# Fitting a helical minibinder to a ProQ/FinO domain

A protein surface rich in arginine and lysine poses a problem of balance. Their charged tips favor water or an acidic partner, while their carbon stems, like the nonpolar residues between them, can be buried. A binder must cover the greasy parts without stranding the charges. Here such a surface belongs to a ProQ/FinO domain-containing protein from Enterobacterales, and the binder is a 70-residue chain with three helices.

Target sequence: METTTPVTHHASKATTRKNRAQRLLIKELFPALFQGNHPLPMKNGIKDDMLTQIVRRGLDISEEKLQQSLRACCCSQVYQMRIINSRARRDIDGKPVEPISLEDKKHAWRRICKYRKENGLKPLQNPLKSKKNQHAATKKKGPGINPQKTNA

Starting binder: DLEEELEDEAGVSPELAAAVFAILDAVDAWFYKNLPDELDEEEDFKRMYALMKMKNKLRRYLFKQAKKAQ

The two are predicted to dock like this:
């Protein structure tokens, strides 16, 4: 009972600082993709868009450094939860350009679960599961309700 | 689950649905701007997980109110 220092944080503090530095490098170069110090979900192909801007702006960063920094951002639990919490992926200007499908969110959740299991972290309730999947008496609603169409 | 999200929006005009989403987006913007950048990413993750659960409840409430307003 005297040993109250839980060694439960999986990533070392050095690893956490490295990941933060890589995330903030991306923020410095592409701030429209960030809210605070945390990235918004990024469009497919964002790396190529960034490489184009790196050339156009004459920035001194290698493709390898960019790839490593993007991987650090995109593979984190925090980013994967951001995918689940969001409706759209953003382009380099921060504009929503692609919807995030339920399938993409399910993939993000599986990645979170894999990370947590591999790192000895507590499992969490799947946020994509509805209450109707828990043996509740179903409230009869019309099946096949279409997604909302937007004309705006 | 996608079916619950579709049921929440069902029968709500596109304009009112856009307003509900704007509110939820504003919550995100404020939250992430103010999220501590902790050296323990697990704490940041737990806060985001709690946000997602709160947003689901808020979404259900806001769409319920939008349906009443129509």
């Amino acid at each position: 009972m005297e040993t109250t220092t839980p060694v439960t944080h999986h990533a070392s503090k050095a690893t956490t600082r490295k990941n933060r530095a890589q995330r903030l490098l991306i923020k410095e170069l592409f701030p429209a993709l960030f809210q605070g110090n945390h990235p918004l979900p990024m469009k497919n192909g964002i790396k190529d868009d960034m490489l184009t801007q790196i050339v156009r702006r004459g920035l001194d960063i290698s493709e390898e450094k960019l790839q490593q920094s993007l991987r650090a951002c995109c593979c984190s639990q925090v980013y994967q939860m951001r995918i689940i919490n969001s409706r759209a992926r953003r382009d380099i200007d921060g504009k929503p350009v692609e919807p995030i499908s339920l399938e993409d969110k399910k993939h993000a959740w599986r990645r979170i679960c894999k990370y947590r299991k591999e790192n000895g972290l507590k499992p969490l309730q799947n946020p994509l599961k509805s209450k109707k999947n828990q043996h509740a008496a179903t409230k009869k609603k019309g099946p096949g309700i279409n997604p909302q169409k937007t004309n705006a | 689950d996608l079916e619950e999200e579709l049921e929440d929006e069902a029968g709500v005009s596109p304009e009112l649905a856009a307003a509900v989403f704007a509110i939820l987006d504003a919550v995100d913007a404020w939250f992430y701007k103010n999220l501590p950048d902790e050296l323990d990413e697990e704490e940041d993750f737990k806060r985001m997980y709690a946000l997602m659960k709160m947003k689901n409840k808020l979404r259900r409430y806001l769409f319920k109110q939008a349906k009443k307003a129509q």

None of these binders has been made or assayed, so every structure and binding effect is a prediction. Each trial makes replacements in the template, the best design so far, and is compared with it. Replacements are always in the binder, and target residues are identified as such.

## Trial 1: A17E+D28F+L35K+M52A

A17E+D28F+L35K+M52A is predicted to bind more weakly than the starting template. L35, in the loop after helix 2, rests against target H38, a contact lysine does not keep. In helix 3, M52 lies against target N85 and P127; alanine still touches P127 but meets N85 through a backbone hydrogen bond. Neither E17 nor F28 holds a contact, and the binder shifts. Lost nonpolar packing is a plausible cause, although the four effects cannot be separated.

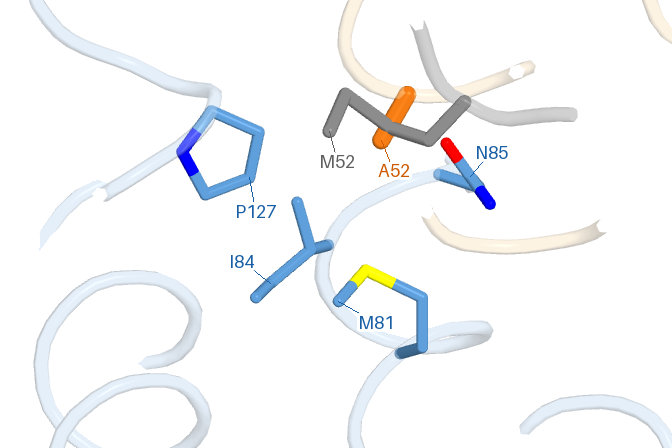
M52A beside target M81, I84, N85 and P127, with the old side chain gray, the new one orange and target residues blue. Only one of the repeated predictions is pictured each time, with dashes for its possible hydrogen bonds; the text follows the consensus of the predictions, so the two can differ.

## Trial 2: P14L+Y32T+D37Q+M48D

The prediction for P14L+Y32T+D37Q+M48D is weaker binding. Y32 in helix 2 spans target Q35, H38 and R82, whereas the shorter threonine reaches only Q35. Loop residue 37 exchanges salt bridges with target R20 and R23 for a hydrogen bond to K27. D48 pairs with target R82 but leaves V78 and sets a charge against nonpolar M81, which may be costly. Position 14 stays out of contact as the binder moves.

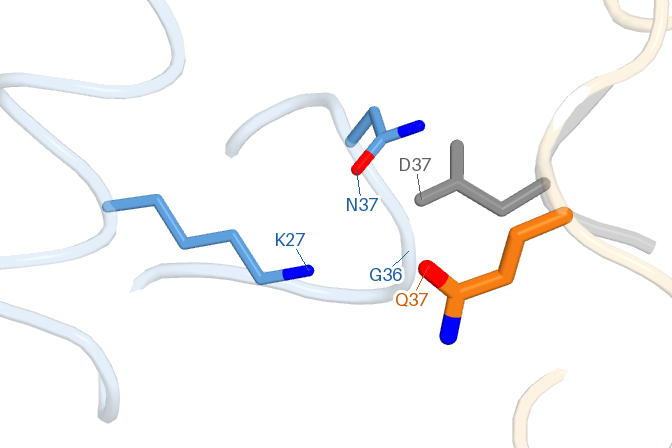
D37Q near target K27, G36 and N37, with the old binder laid onto the new pose.

## Trial 3: E7K+L39F

E7K+L39F is predicted to bind about as tightly as the template, which is retained. Position 7 in helix 1 has no lasting contact with either charge. Loop residue L39 touches target T16 and forms a backbone hydrogen bond with it. Phenylalanine keeps neither interaction, suggesting that they contribute little.

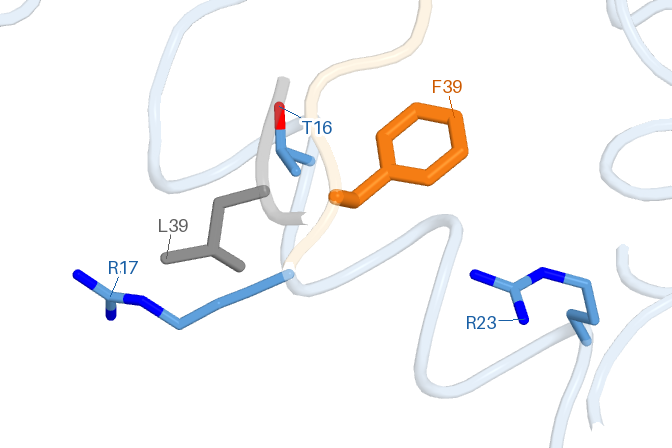
L39F with target T16, R17 and R23.

## Trial 4: A29M+K33Y+P36V+N56T

With A29M+K33Y+P36V+N56T, the design is predicted to bind far more weakly. In the template, A29, K33 and P36 only graze the target loop carrying Q35, G36 and H38, and N56 has no regular partner. The variant cannot be placed reliably, so its contacts are unknown. Larger side chains might crowd this edge, or losing proline might loosen the binder's loop.

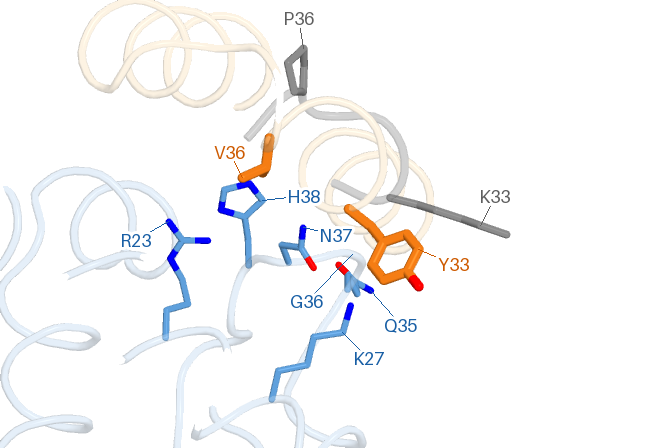
P36V and K33Y near target Q35, G36, N37 and H38, with the variant laid onto the earlier design's pose.

## Trial 5: E9M+A17V

E9M+A17V leaves predicted binding essentially unchanged and is not adopted. Neither position, in helices 1 and 2 respectively, engages the target before or after. Added nonpolar surface presumably earns nothing without a partner to bury it against.

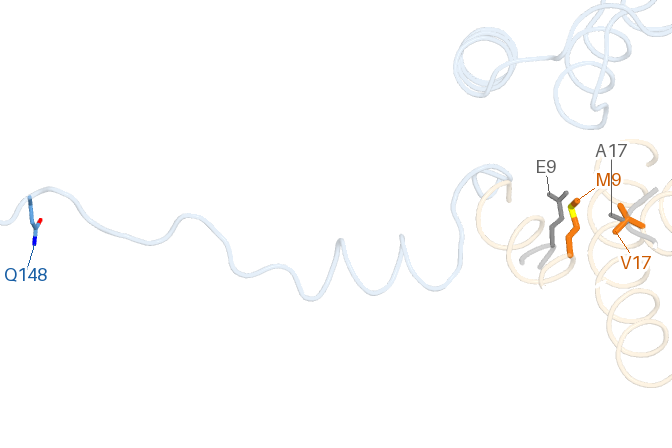
E9M and A17V, shown with target Q148.

## Trial 6: L6P+F45W

L6P+F45W is predicted to bind more weakly. F45 in helix 3 nestles among target Q77, M81, I112, R116 and L124. Tryptophan keeps target Q77 and I112 and reaches Y115, but loses the others as the binder shifts. Its larger ring may fit poorly. However, proline can disrupt helix 1, and the nearby D1 and L2 also lose packing, so either replacement could be responsible.

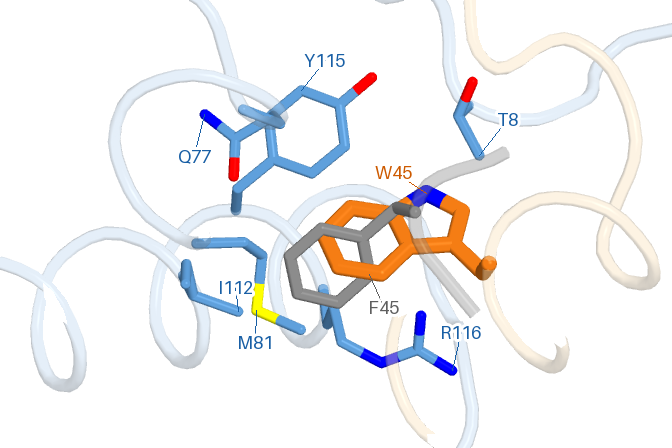
F45W among target Q77, M81, I112, Y115 and R116, with the old binder laid onto the new pose.

## Trial 7: P36Y+E41Y+E42D+M52N

Far weaker binding is predicted for P36Y+E41Y+E42D+M52N. P36 and E41 are marginal contacts in the template, but E42 in helix 3 hydrogen-bonds to target Q77, pairs with R116 and touches L121. Aspartate has the same charge with less reach, while asparagine makes position 52 shorter and polar. Both could harm the fit, but there is no dependable model of this complex to show it.

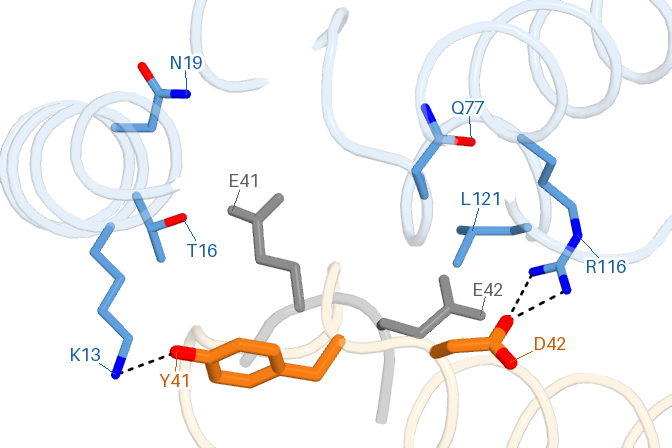
E42D and E41Y with target T16, Q77, R116 and L121.

## Trial 8: E4G+Y32V

The E4G+Y32V variant is predicted to bind more weakly. Glycine removes the hydrogen bond from E4 to the backbone of target K131 and may fray helix 1. Valine retains tyrosine's neighbors, target Q35, H38 and R82, though it probably covers them less fully. These contacts alone do not settle which replacement matters.

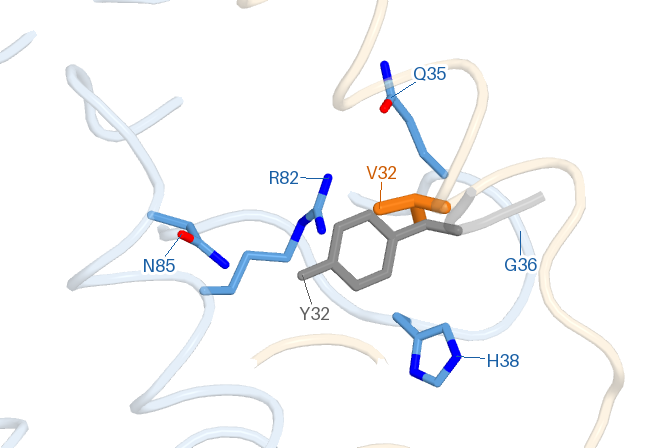
Y32V beside target Q35, H38 and R82.

## Trial 9: E4K+D37R

E4K+D37R is predicted to bind about as well as the template and is set aside. R37 gives up the salt bridges and approaches the like charge of target R23, yet it lies along R23 and H38, so packing may compensate. K4 loses the bond to target K131. That this loss is tolerated suggests it was not the main problem in trial 8.

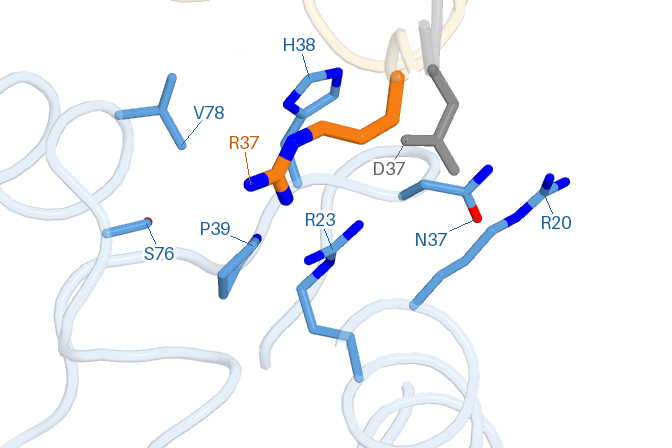
D37R among target R20, R23, N37 and H38.

## Trial 10: D37H+E42Y

D37H+E42Y is expected to bind more weakly. H37 only brushes target N37, replacing neither the salt bridges nor the packing of aspartate. Y42 stays against target L121 but loses the polar links to Q77 and R116, and binder F45 also parts from that arginine. Removing both acids without compensating contacts is a likely explanation.

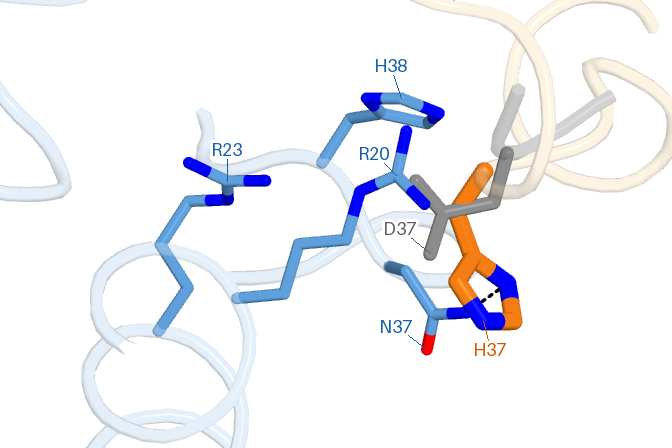
D37H near target R20, R23, N37 and H38.

## Trial 11: E3R+A10V+D25E+L35V

Predicted binding weakens with E3R+A10V+D25E+L35V. Positions 3 and 10 have no steady partners in either form. Lengthening the acid at 25, in helix 2, moves its salt bridge from target R87 to R90, while residue 35 leaves target H38 for V78. The binder shifts and Y49 loses target M81, so the cost may be spread across the interface.

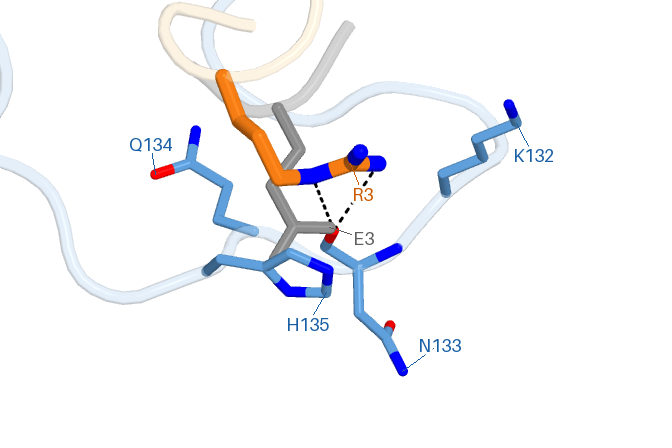
E3R with target K132, N133, Q134 and H135.

## Trial 12: D1S+D40L

D1S+D40L is predicted to bind more tightly and becomes the template. S1 gives up the terminal contacts with target L128 and S130. In the loop, D40 scarcely reaches target H9, whereas leucine settles on nonpolar V78. Binder Y32 also meets that valine, L35 gains a backbone hydrogen bond to target H38, and D25 pairs with target R90. Together these gains may outweigh the losses, which include the salt bridge from D37 to target R23.

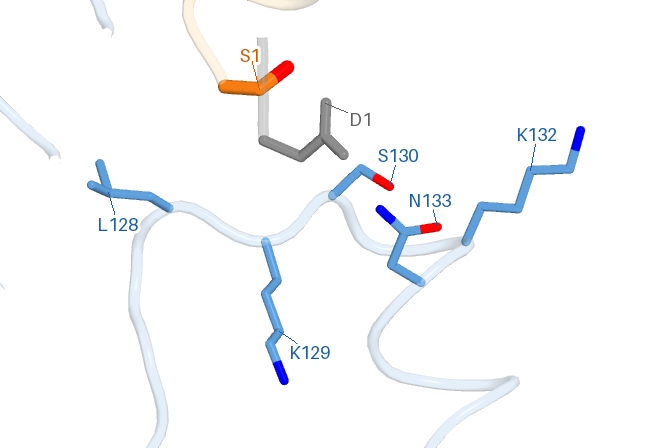
D1S beside target L128, K129 and S130.

## Trial 13: W30E+L40D+D44Q+L51F

Tighter binding is predicted for W30E+L40D+D44Q+L51F, and all four replacements pass into the template. Position 40 returns to aspartate and releases target V78, but Q44 in helix 3 now touches it, where D44 had no partner. A neutral amide may suit that nonpolar neighbor better than a charge. E30 and F51 hold no contacts. Elsewhere, E41 hydrogen-bonds to the backbone of target Q77 and D37 regains target R23. No single replacement can be credited.

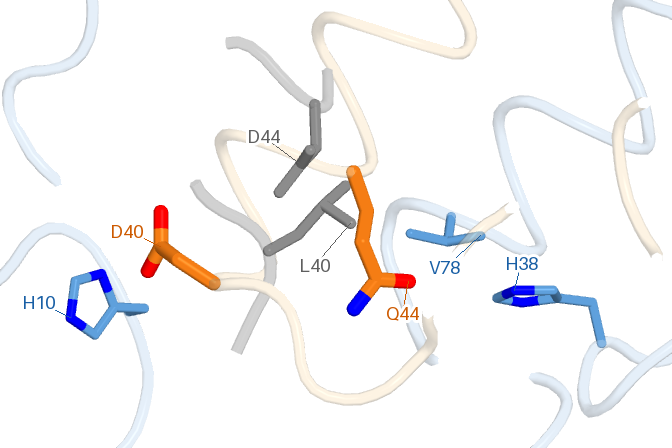
L40D and D44Q with target H10, H38 and V78.

## Trial 14: K33V+L35M

K33V+L35M makes no appreciable difference to predicted binding, so the template stands. V33 leans on target Q35, which lysine only skimmed. M35 preserves both the packing and the backbone hydrogen bond with target H38, consistent with one long nonpolar side chain standing in for another.

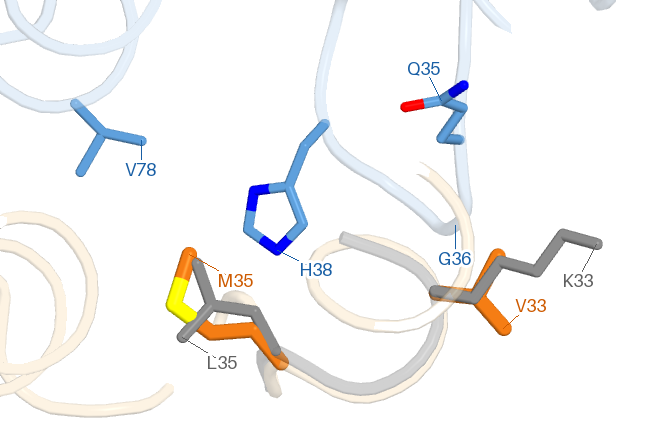
L35M and K33V near target Q35, G36, H38 and V78.

## Trial 15: L35R+P36Q

L35R+P36Q is predicted to bind far more weakly. Neither new residue holds target H38, and neighboring binder E38 loses its salt bridge with target R20. As with lysine in trial 1, a positive side chain seems a poor substitute for L35, although losing the stiffness of proline could also unsettle the loop.

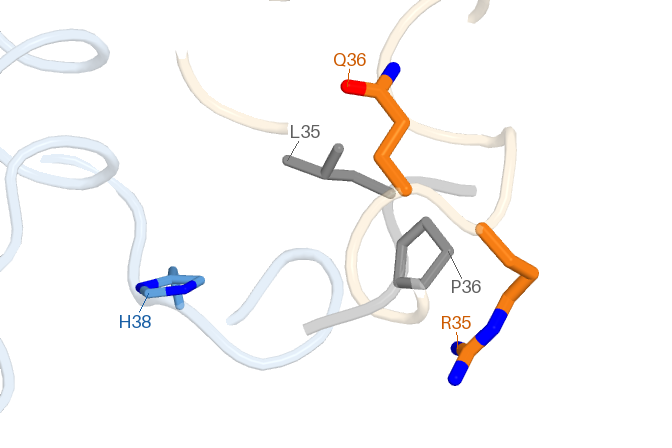
L35R and P36Q beside target H38.

## Trial 16: Y32D+K33T+E41T+M52W

A large loss of affinity is predicted for Y32D+K33T+E41T+M52W. D32 forms a salt bridge with target R82, but both it and binder L35 lose target H38. T33 has no partner, and T41 drops the hydrogen bond to target Q77. W52 keeps methionine's contacts with target M81, N85 and P127 and adds a hydrogen bond to N85. The new polar links apparently cannot offset the losses.

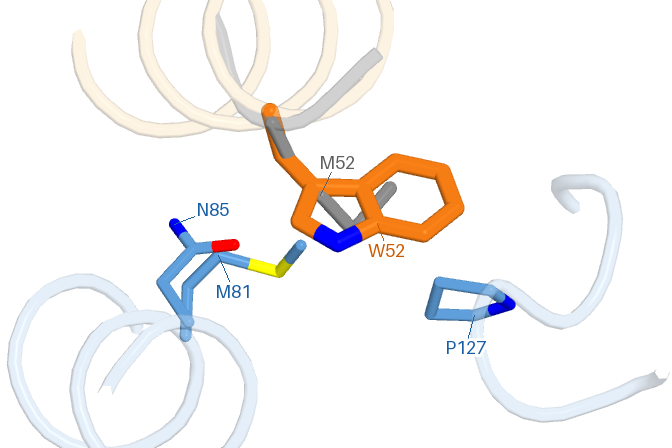
M52W against target M81, N85 and P127.

## Trial 17: F21Q+D37W

F21Q+D37W is predicted to bind more weakly. In helix 2, Q21 remains against target R87 and adds a hydrogen bond. W37 spreads over target R20, R23, L24 and N37, but aspartate's salt bridges disappear, as does the one from binder E38. Packing seems not to compensate here, though losing the ring at 21 may also count.

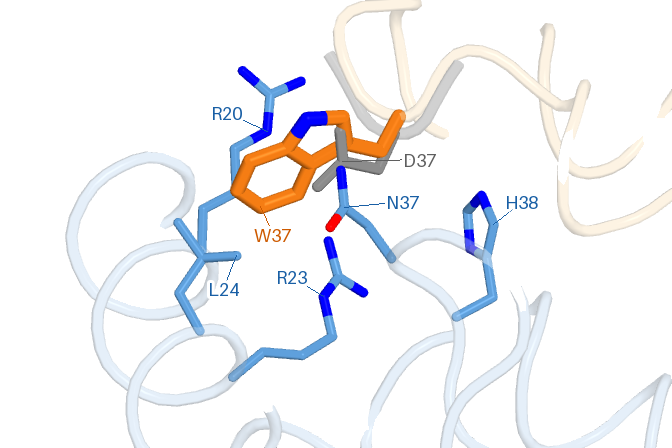
D37W among target R20, R23, L24, N37 and H38.

## Trial 18: S13E+M48A

S13E+M48A is predicted to bind more tightly and is carried forward. Loop position 13 has no steady contact either way. M48 lies across target V78, M81 and R82, whereas alanine hardly reaches M81; meanwhile, binder Y49 gains target W109, and Q44 leaves target V78. The contacts do not readily explain the gain. Alanine might let helix 3 seat better, without the charge introduced in trial 2, or E13 might attract the basic target from a distance.

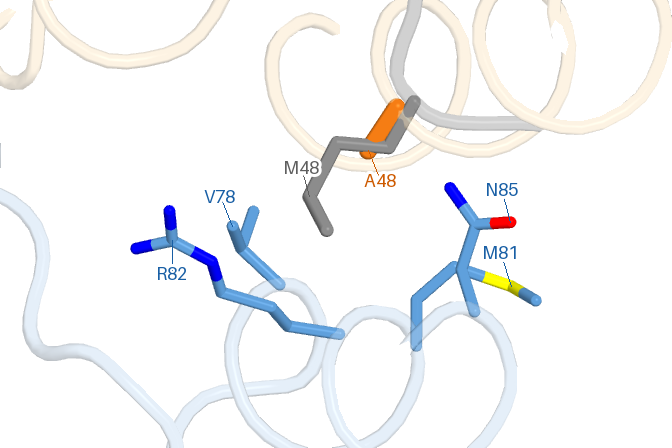
M48A beside target V78, M81, R82 and N85.

## The resulting design

The best design is the template from trial 18. It differs from the start by D1S+S13E+W30E+D44Q+M48A+L51F and is predicted to bind far more tightly, with a confidently modelled interface.

Final binder: SLEEELEDEAGVEPELAAAVFAILDAVDAEFYKNLPDELDEEEQFKRAYAFMKMKNKLRRYLFKQAKKAQ

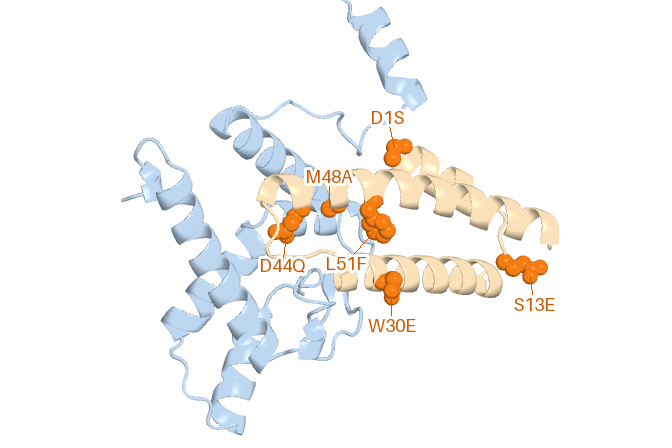
The final complex, with the target pale blue, the binder pale orange and side chains that differ from the start as orange spheres.

## What this target wants from a binder

The predictions favor a nonpolar core on helix 3. F45 sits among target Q77, M81, I112 and L124, Y49 covers target W109 and L124, and M52 lies on target M81, N85 and P127. Position 48 can be small. Beside this core, the favored designs hold target H38 with an aromatic residue at 32 and leucine or methionine at 35, followed by proline.

Around the rim, they pair acids with arginines: D28 with target R82, D37 with target R20, and E42 with target R116. F21 rests on target R87. Aspartate at 37 is a sound choice but apparently not essential, since a variant with arginine there holds its own.

The predictions argue against shrinking Y32, placing a charge at 35, enlarging F45, or replacing P36, E42 or M52. Each warning comes from combined replacements, so it is firmest where it recurs. An added hydrogen bond or salt bridge is best judged alongside the packing that is given up to make it.